Fitting a nanobody to a glutathione S-transferase-like protein

The site on this glutathione S-transferase-like protein from Sphingomonadaceae mixes nonpolar helix surfaces with exposed acidic side chains. A binder must cover the former without stripping water from the latter and giving nothing back. All structures and effects here come from computer prediction, not from measurement.

Target sequence: MIEAFRPVLYLKSTCPHCLKLRIFLLEAGLLERFDQRIFTQGDDAEAAIRADLAAHFDKVTFPAVQYEPGRFMKDSDAIIAHYAAVAGVDVEGLPIFAAYAQGVLPKYMETRRELTALKQDA

Starting nanobody: QVQLVESGGGLVQAGGSLRLSCAASGITISIYRMAWYRQDPGKQRALVARINIGGPTKYDDSVKGRFTISRDNAKNTVHLQMNSLKPEDTAVYYCNAYSFFYLVDYWGQGTQVTVSS

In silico complex, binder last:
Amino acid sequence: MIEAFRPVLYLKSTCPHCLKLRIFLLEAGLLERFDQRIFTQGDDAEAAIRADLAAHFDKVTFPAVQYEPGRFMKDSDAIIAHYAAVAGVDVEGLPIFAAYAQGVLPKYMETRRELTALKQDA
Amino acid sequence: QVQLVESGGGLVQAGGSLRLSCAASGITISIYRMAWYRQDPGKQRALVARINIGGPTKYDDSVKGRFTISRDNAKNTVHLQMNSLKPEDTAVYYCNAYSFFYLVDYWGQGTQVTVSS
């Protein structure tokens, strides 16, 4: 019996782009198809997760996915677009994902940039 | 630098067909909603057809059954197959790319379609 490959998500728990991907997959009903490898910065899982990705990428960033045996991609937007196409999901028809990706996340990133600029000027 | 370059416009008799093409550079269209808009003289641009990232399409009612939007992510192109053309289809047609993720639009310079009776 041949078992189907389960894609593997590589996630940093505090990464806002990782959360974007997880919200998309959850609302699209796809998240349960994935095995997830998640770390919090400094925990026991971090080194192994980074080592696995370093074998496949010059620069390790999160999120990443092993979408087929031995085949990896990164960039949350590319991963979302890939699975939206494979599963026939209308990305714009997901209101919770849209609220995060187009509302909360851009606002958070704007606030971070403003805070960084204020600290440099201080 | 992002560019959208339309081609395939021209003069055609009513009942004829045209295939518009839009070649994109500076972006990867797989993460963009792609669309064709038209502009009639003295009017604002109006949606003709769009194709979302996941593949769903939407058409203006006046073109349903006659026009087909398609994308080729490998070639980074989008197309509009225009069949059973009518004089009312005469307009400048624009390629549009919208990023759901970056909240920005890009526009081509347009291609003229003229349908003679």

Numbering is sequential along each chain, with no antibody scheme applied. Each variant is compared with the parent sequence, meaning the best design so far. Mutations are always in the nanobody, whose binding loops are CDR1, CDR2 and CDR3.

Q: Y98 in CDR3 only grazes target E92 and Q102. What does Y98→L do?

A: Predicted binding is far weaker, with no reliable placement on the target, so the parent stays. Such light contacts do not explain the loss; the ring may support the loop itself.

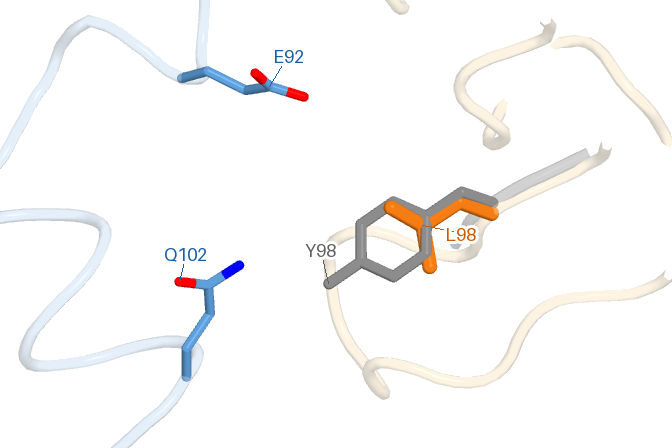
Y98→L near target E92 and Q102, with the old side chain gray, the new one orange and target residues blue. Each close-up shows one of several predicted models, with close polar atoms joined by dashes; the text goes by what most predictions agree on, which may be fewer bonds.

Q: G54 in CDR2 brushes target A84, A85, G88 and V89. How does G54→F fare?

A: It is predicted to diminish binding sharply and is dropped. No convincing complex forms. A ring may not fit so close to the target, or the turn may need glycine's flexibility.

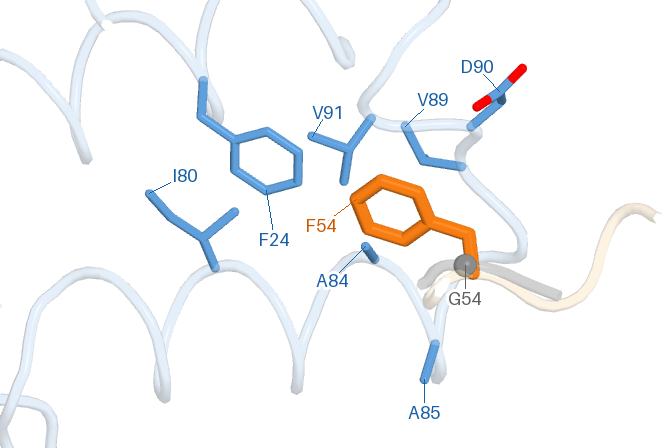
G54→F laid onto the parent's pose, near target A84, A85 and V89.

Q: Y102 in CDR3 lightly touches target D77. What follows from Y102→L?

A: Predicted binding is stronger, and this variant becomes the parent. The leucine has no lasting target contact, so any benefit is probably indirect, perhaps through the loop's shape.

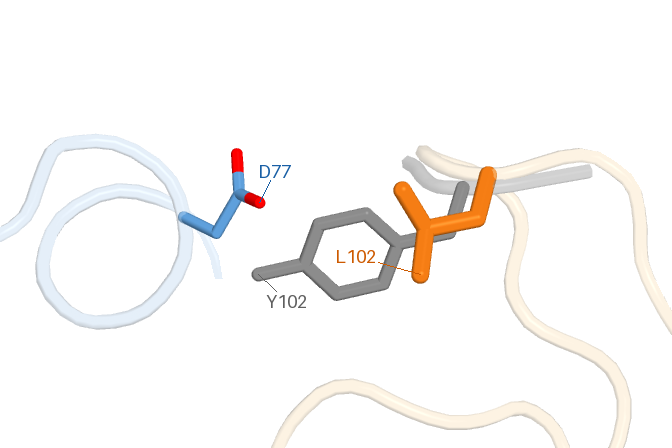
Y102→L beside target D77.

Q: G54 skirts target A84 and its neighbors, while F100 in CDR3 lies against target V91, E92, F97, A98 and Q102, with a backbone hydrogen bond to Q102. What about G54→V with F100→A?

A: The pair badly underperforms in silico and is discarded. Its position on the target is uncertain. Alanine would leave a largely nonpolar patch uncovered, but the valine could also be responsible.

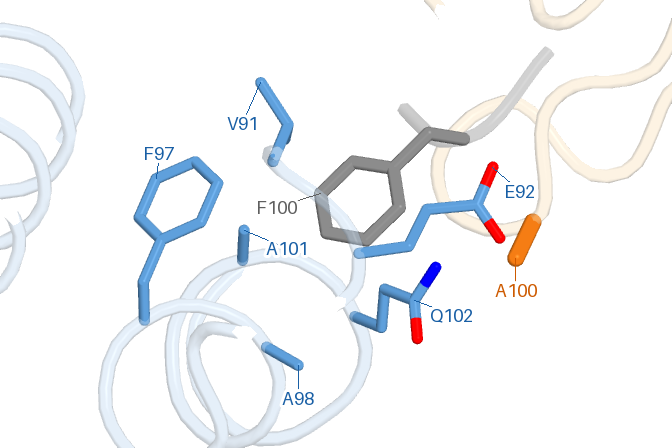
F100→A laid onto the parent's pose, facing target V91, F97, A98 and Q102.

Q: I31 in CDR1 rests on target D77, and L103 in CDR3 on target Q102. What do I31→V and L103→F do together?

A: They are predicted to impair binding, so neither is kept. Both new residues retain the old partners, and the contacts reveal no cause.

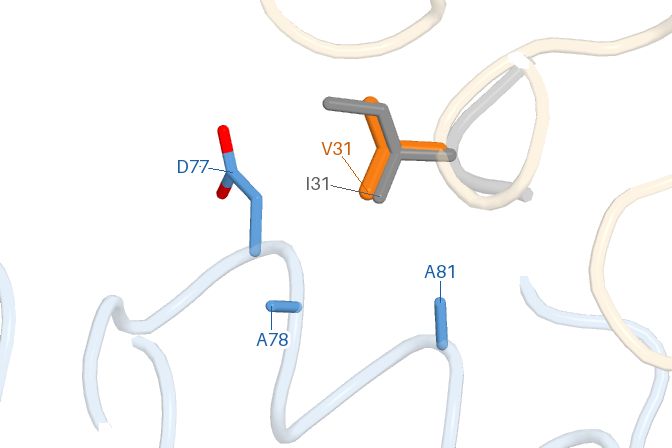
I31→V near target D77, A78 and A81.

Q: F101 in CDR3 leans on target D77 and I80. What happens with F101→Y?

A: The mutation is predicted to boost binding and joins the parent. The tyrosine meets target D77, F97 and A101, leaving I80. Its hydroxyl may suit this partly polar spot while the ring covers nonpolar surface, though no hydrogen bond is evident.

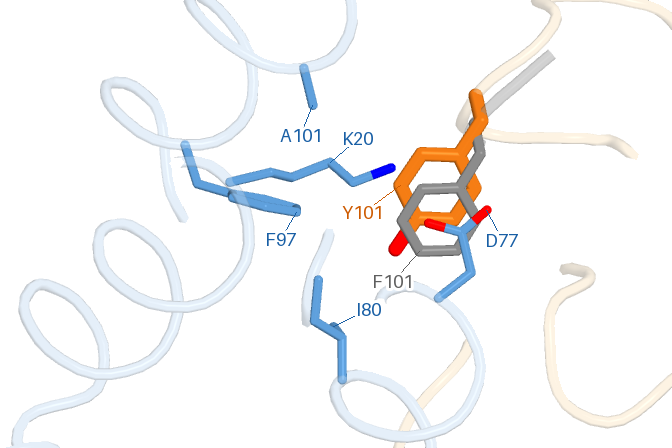
F101→Y among target K20, D77, I80, F97 and A101.

Q: S30 in CDR1 just reaches target A81. What is the effect of S30→R?

A: Predicted binding is about the same, and serine stays. Arginine does settle against A81, but an alanine offers its charge no partner, which may be why closer contact brings nothing.

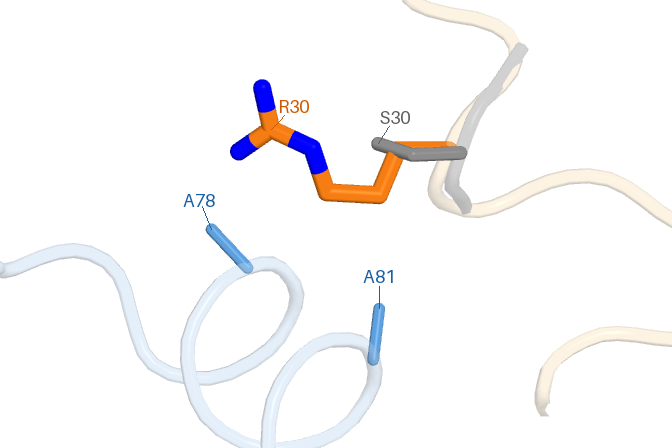
S30→R near target A78 and A81.

Q: G54 lies near target A84 and V89, and F100 covers the patch around target F97. How do G54→E and F100→W fare?

A: Predicted binding is much weaker, and the parent stands. The model finds no dependable arrangement. Glutamate brings charge near an acidic loop and tryptophan may be oversized, but their effects cannot be separated.

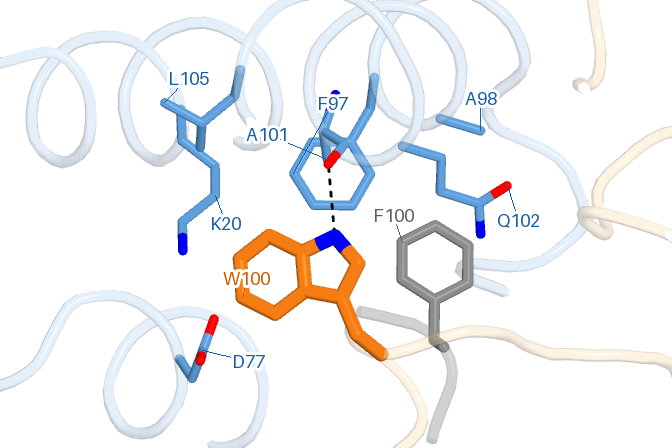
F100→W near target F97, A98, A101 and Q102.

Q: R33 in CDR1 lies against target E92 and forms a salt bridge with it. What does R33→K do?

A: It is predicted to impair binding severely, so arginine remains. The nanobody has no well-defined position. Charge alone seems insufficient: arginine reaches farther, and its flat tip can grip both oxygens of a carboxylate.

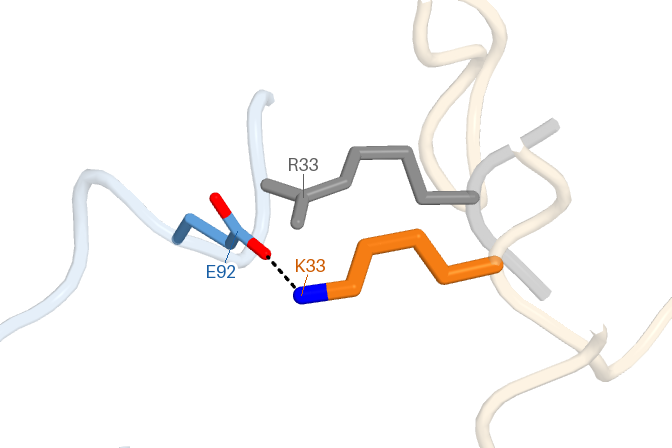
R33→K beside target E92.

Q: In CDR2, N52 hydrogen-bonds to target D90, and I53 contacts target A81 and V91. What comes of N52→D with I53→D?

A: This variant underperforms heavily in silico and is set aside, with no credible complex. Aspartate at 52 would likely repel D90, and at 53 it would press charge against nonpolar residues. Either might suffice.

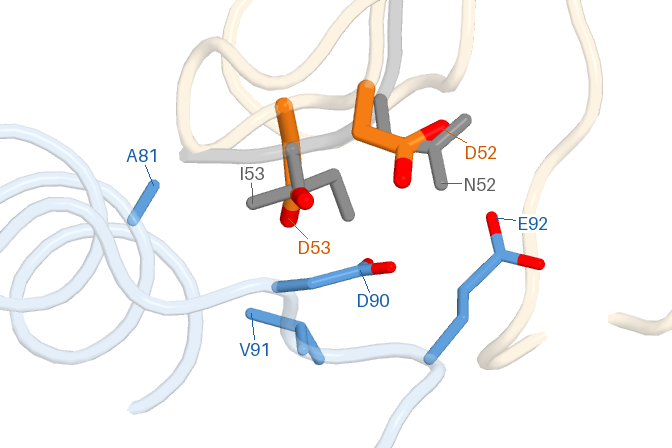
N52→D and I53→D laid onto the parent's pose, near target A81, D90, V91 and E92.

Q: F100 spans target V91, E92, F97, A98 and Q102. How does F100→L compare?

A: Predicted binding is far weaker, and the mutation is not adopted. The model cannot place this variant reliably. Leucine is also nonpolar, which suggests that the ring's breadth and flat shape matter.

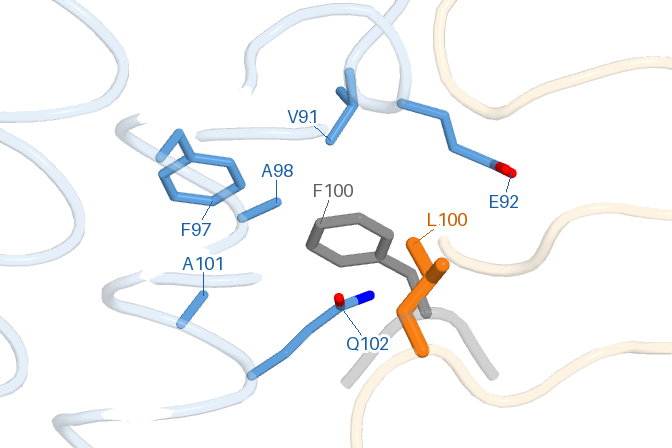
F100→L laid onto the parent's pose, facing target V91, F97, A98 and Q102.

Q: I53 touches target A81 and V91, and P56 in CDR2 sits against target D90. What about I53→F with P56→R?

A: Together they are predicted to diminish binding greatly, leaving the parent unchanged. No clear pose emerges, even with a positive charge offered to D90. Crowding at 53 and loss of proline's rigidity are both plausible causes.

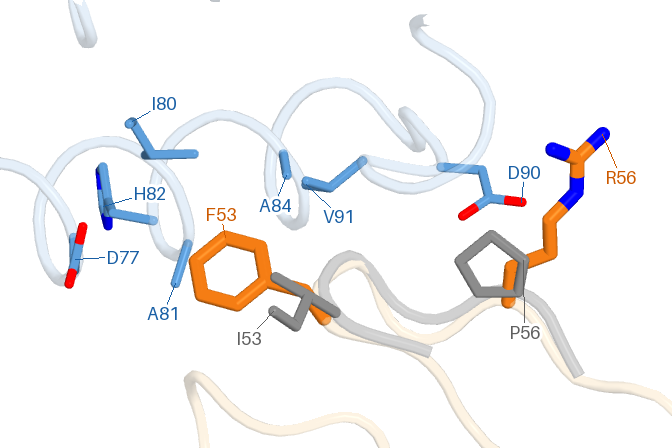
I53→F and P56→R laid onto the parent's pose, near target A81, D90 and V91.

Q: F100 covers the target patch from V91 to Q102. What does F100→I do?

A: It underperforms in silico, and phenylalanine stays. Isoleucine keeps the E92 contact and the backbone bond to Q102 but no longer presses on V91, F97 or A98. Nanobody Y101 also loses target A101. A smaller, branched side chain apparently cannot fill the ring's place.

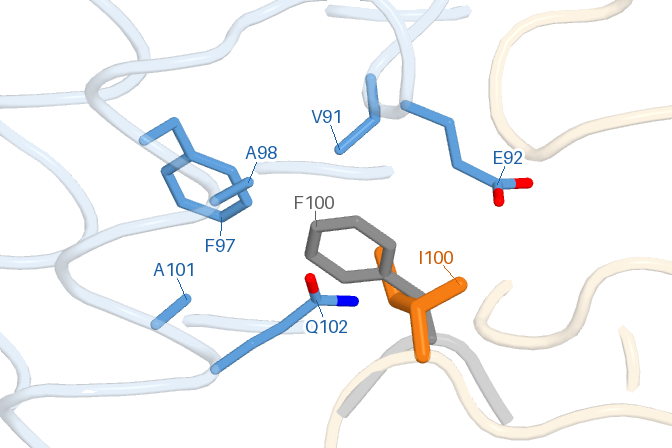
F100→I near target V91, E92, F97 and Q102.

Q: S30 grazes target A81, and L103 rests on target Q102. What follows from S30→T with L103→G?

A: Predicted binding is essentially unchanged, and the parent is retained. Threonine still only grazes A81, while glycine makes no stable contact. The leucine's contact thus looks dispensable, unless the mutations offset each other.

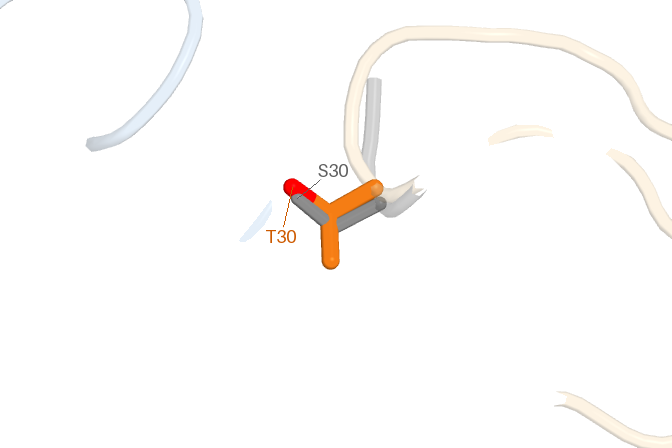
S30→T, with no target residue close enough to be drawn.

Q: P56 contacts target D90, and nanobody Y101 meets target D77, F97 and A101. How do P56→T and Y101→W fare?

A: The pair is predicted to impair binding markedly and is dropped. The complex is left unresolved. Threonine may loosen CDR2, or tryptophan may overfill the tyrosine's space.

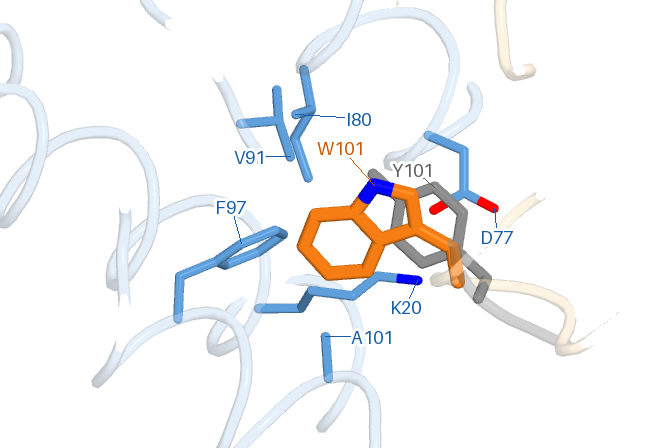
Y101→W laid onto the parent's pose, near target D77, I80, F97 and A101.

Q: P56 lies against target D90. What does P56→W do alone?

A: Predicted binding is much weaker, so proline remains. No trustworthy placement is found. Every replacement so far could have disturbed a loop shape that proline holds, and tryptophan's bulk may add to the trouble.

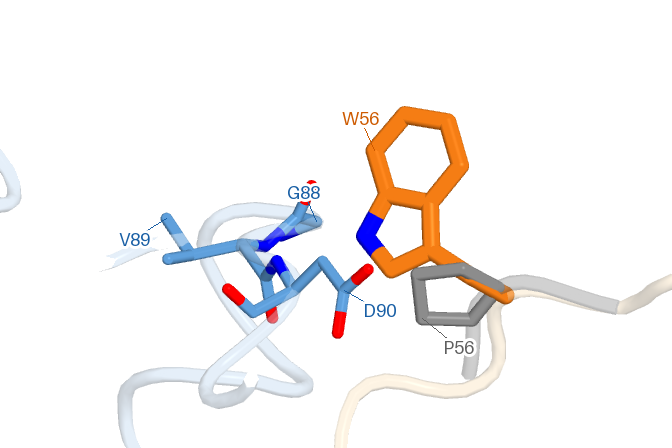
P56→W laid onto the parent's pose, near target G88, V89 and D90.

Q: I31 touches target D77, and P56 touches target D90. What happens with I31→Y and P56→K?

A: The variant underperforms by a wide margin in silico and is not kept. Its binding position is unclear. Losing proline could account for this, so the tyrosine cannot be judged separately.

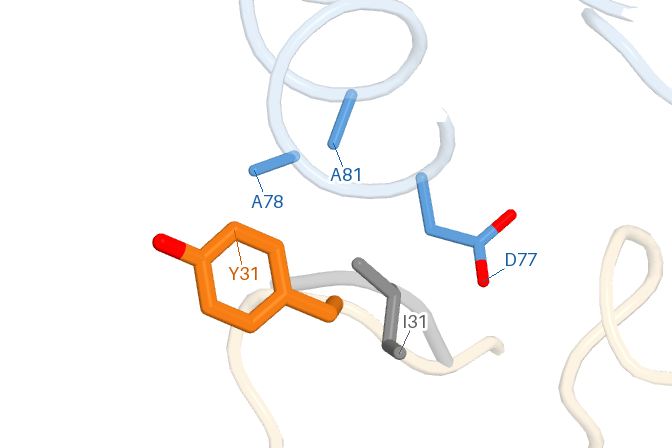
I31→Y near target D77, A78 and A81.

Q: I31 rests on target D77, and L103 on target Q102. What about I31→T with L103→R?

A: These mutations are predicted to improve binding, and both enter the parent. Threonine still contacts D77, and arginine Q102. Polar side chains plausibly suit these polar partners, but no new hydrogen bond appears, and neither mutation can be credited alone.

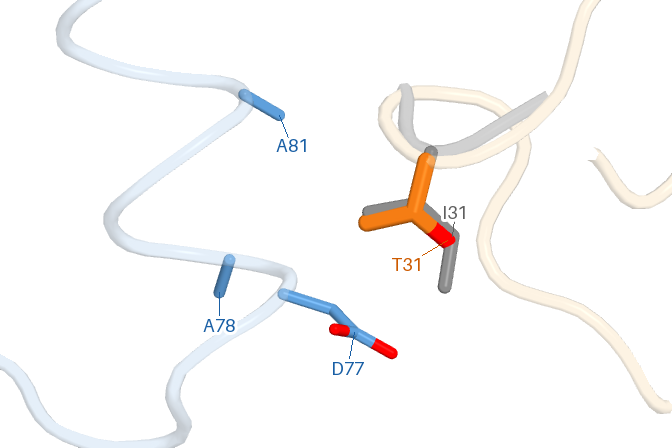
I31→T near target D77, A78 and A81.

That variant is the best overall, carrying I31→T, F101→Y, Y102→L and L103→R. Its Y101 also reaches target K20. Predicted binding is far stronger than at the start, although the modelled interface is only moderately certain.

Final nanobody: QVQLVESGGGLVQAGGSLRLSCAASGITISTYRMAWYRQDPGKQRALVARINIGGPTKYDDSVKGRFTISRDNAKNTVHLQMNSLKPEDTAVYYCNAYSFYLRVDYWGQGTQVTVSS

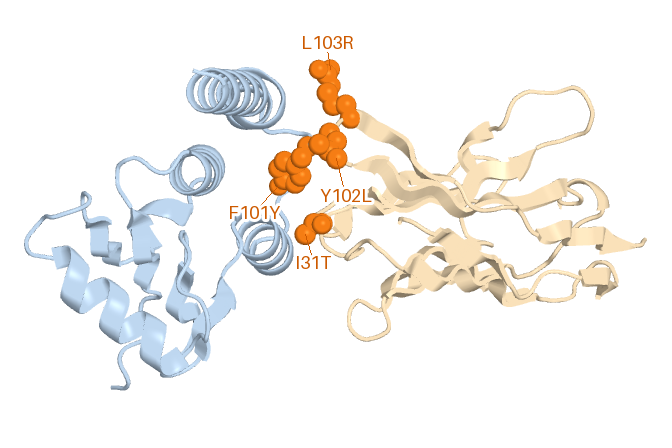
The final complex, with the target pale blue, the nanobody pale orange and side chains that differ from the start as orange spheres.

For this target, the predictions favor phenylalanine at nanobody position 100, over the patch around target V91, F97 and A98, with tyrosine beside it at 101 and arginine at 33 pairing with target E92. In CDR2 they favor keeping G54 and P56. N52, bonded to target D90, and nonpolar I53, against target A81 and V91, also look worth keeping, though they were only changed alongside other mutations.

Away from this core, the predictions favor keeping tyrosine at nanobody position 98, leucine over tyrosine at 102, and the polar pairing of T31 and R103, while position 30 appears tolerant. They argue against aliphatic replacements for the rings at 98 and 100, lysine at 33, bulky rings at 54 or 56, and a pair of aspartates facing the target's acidic loop.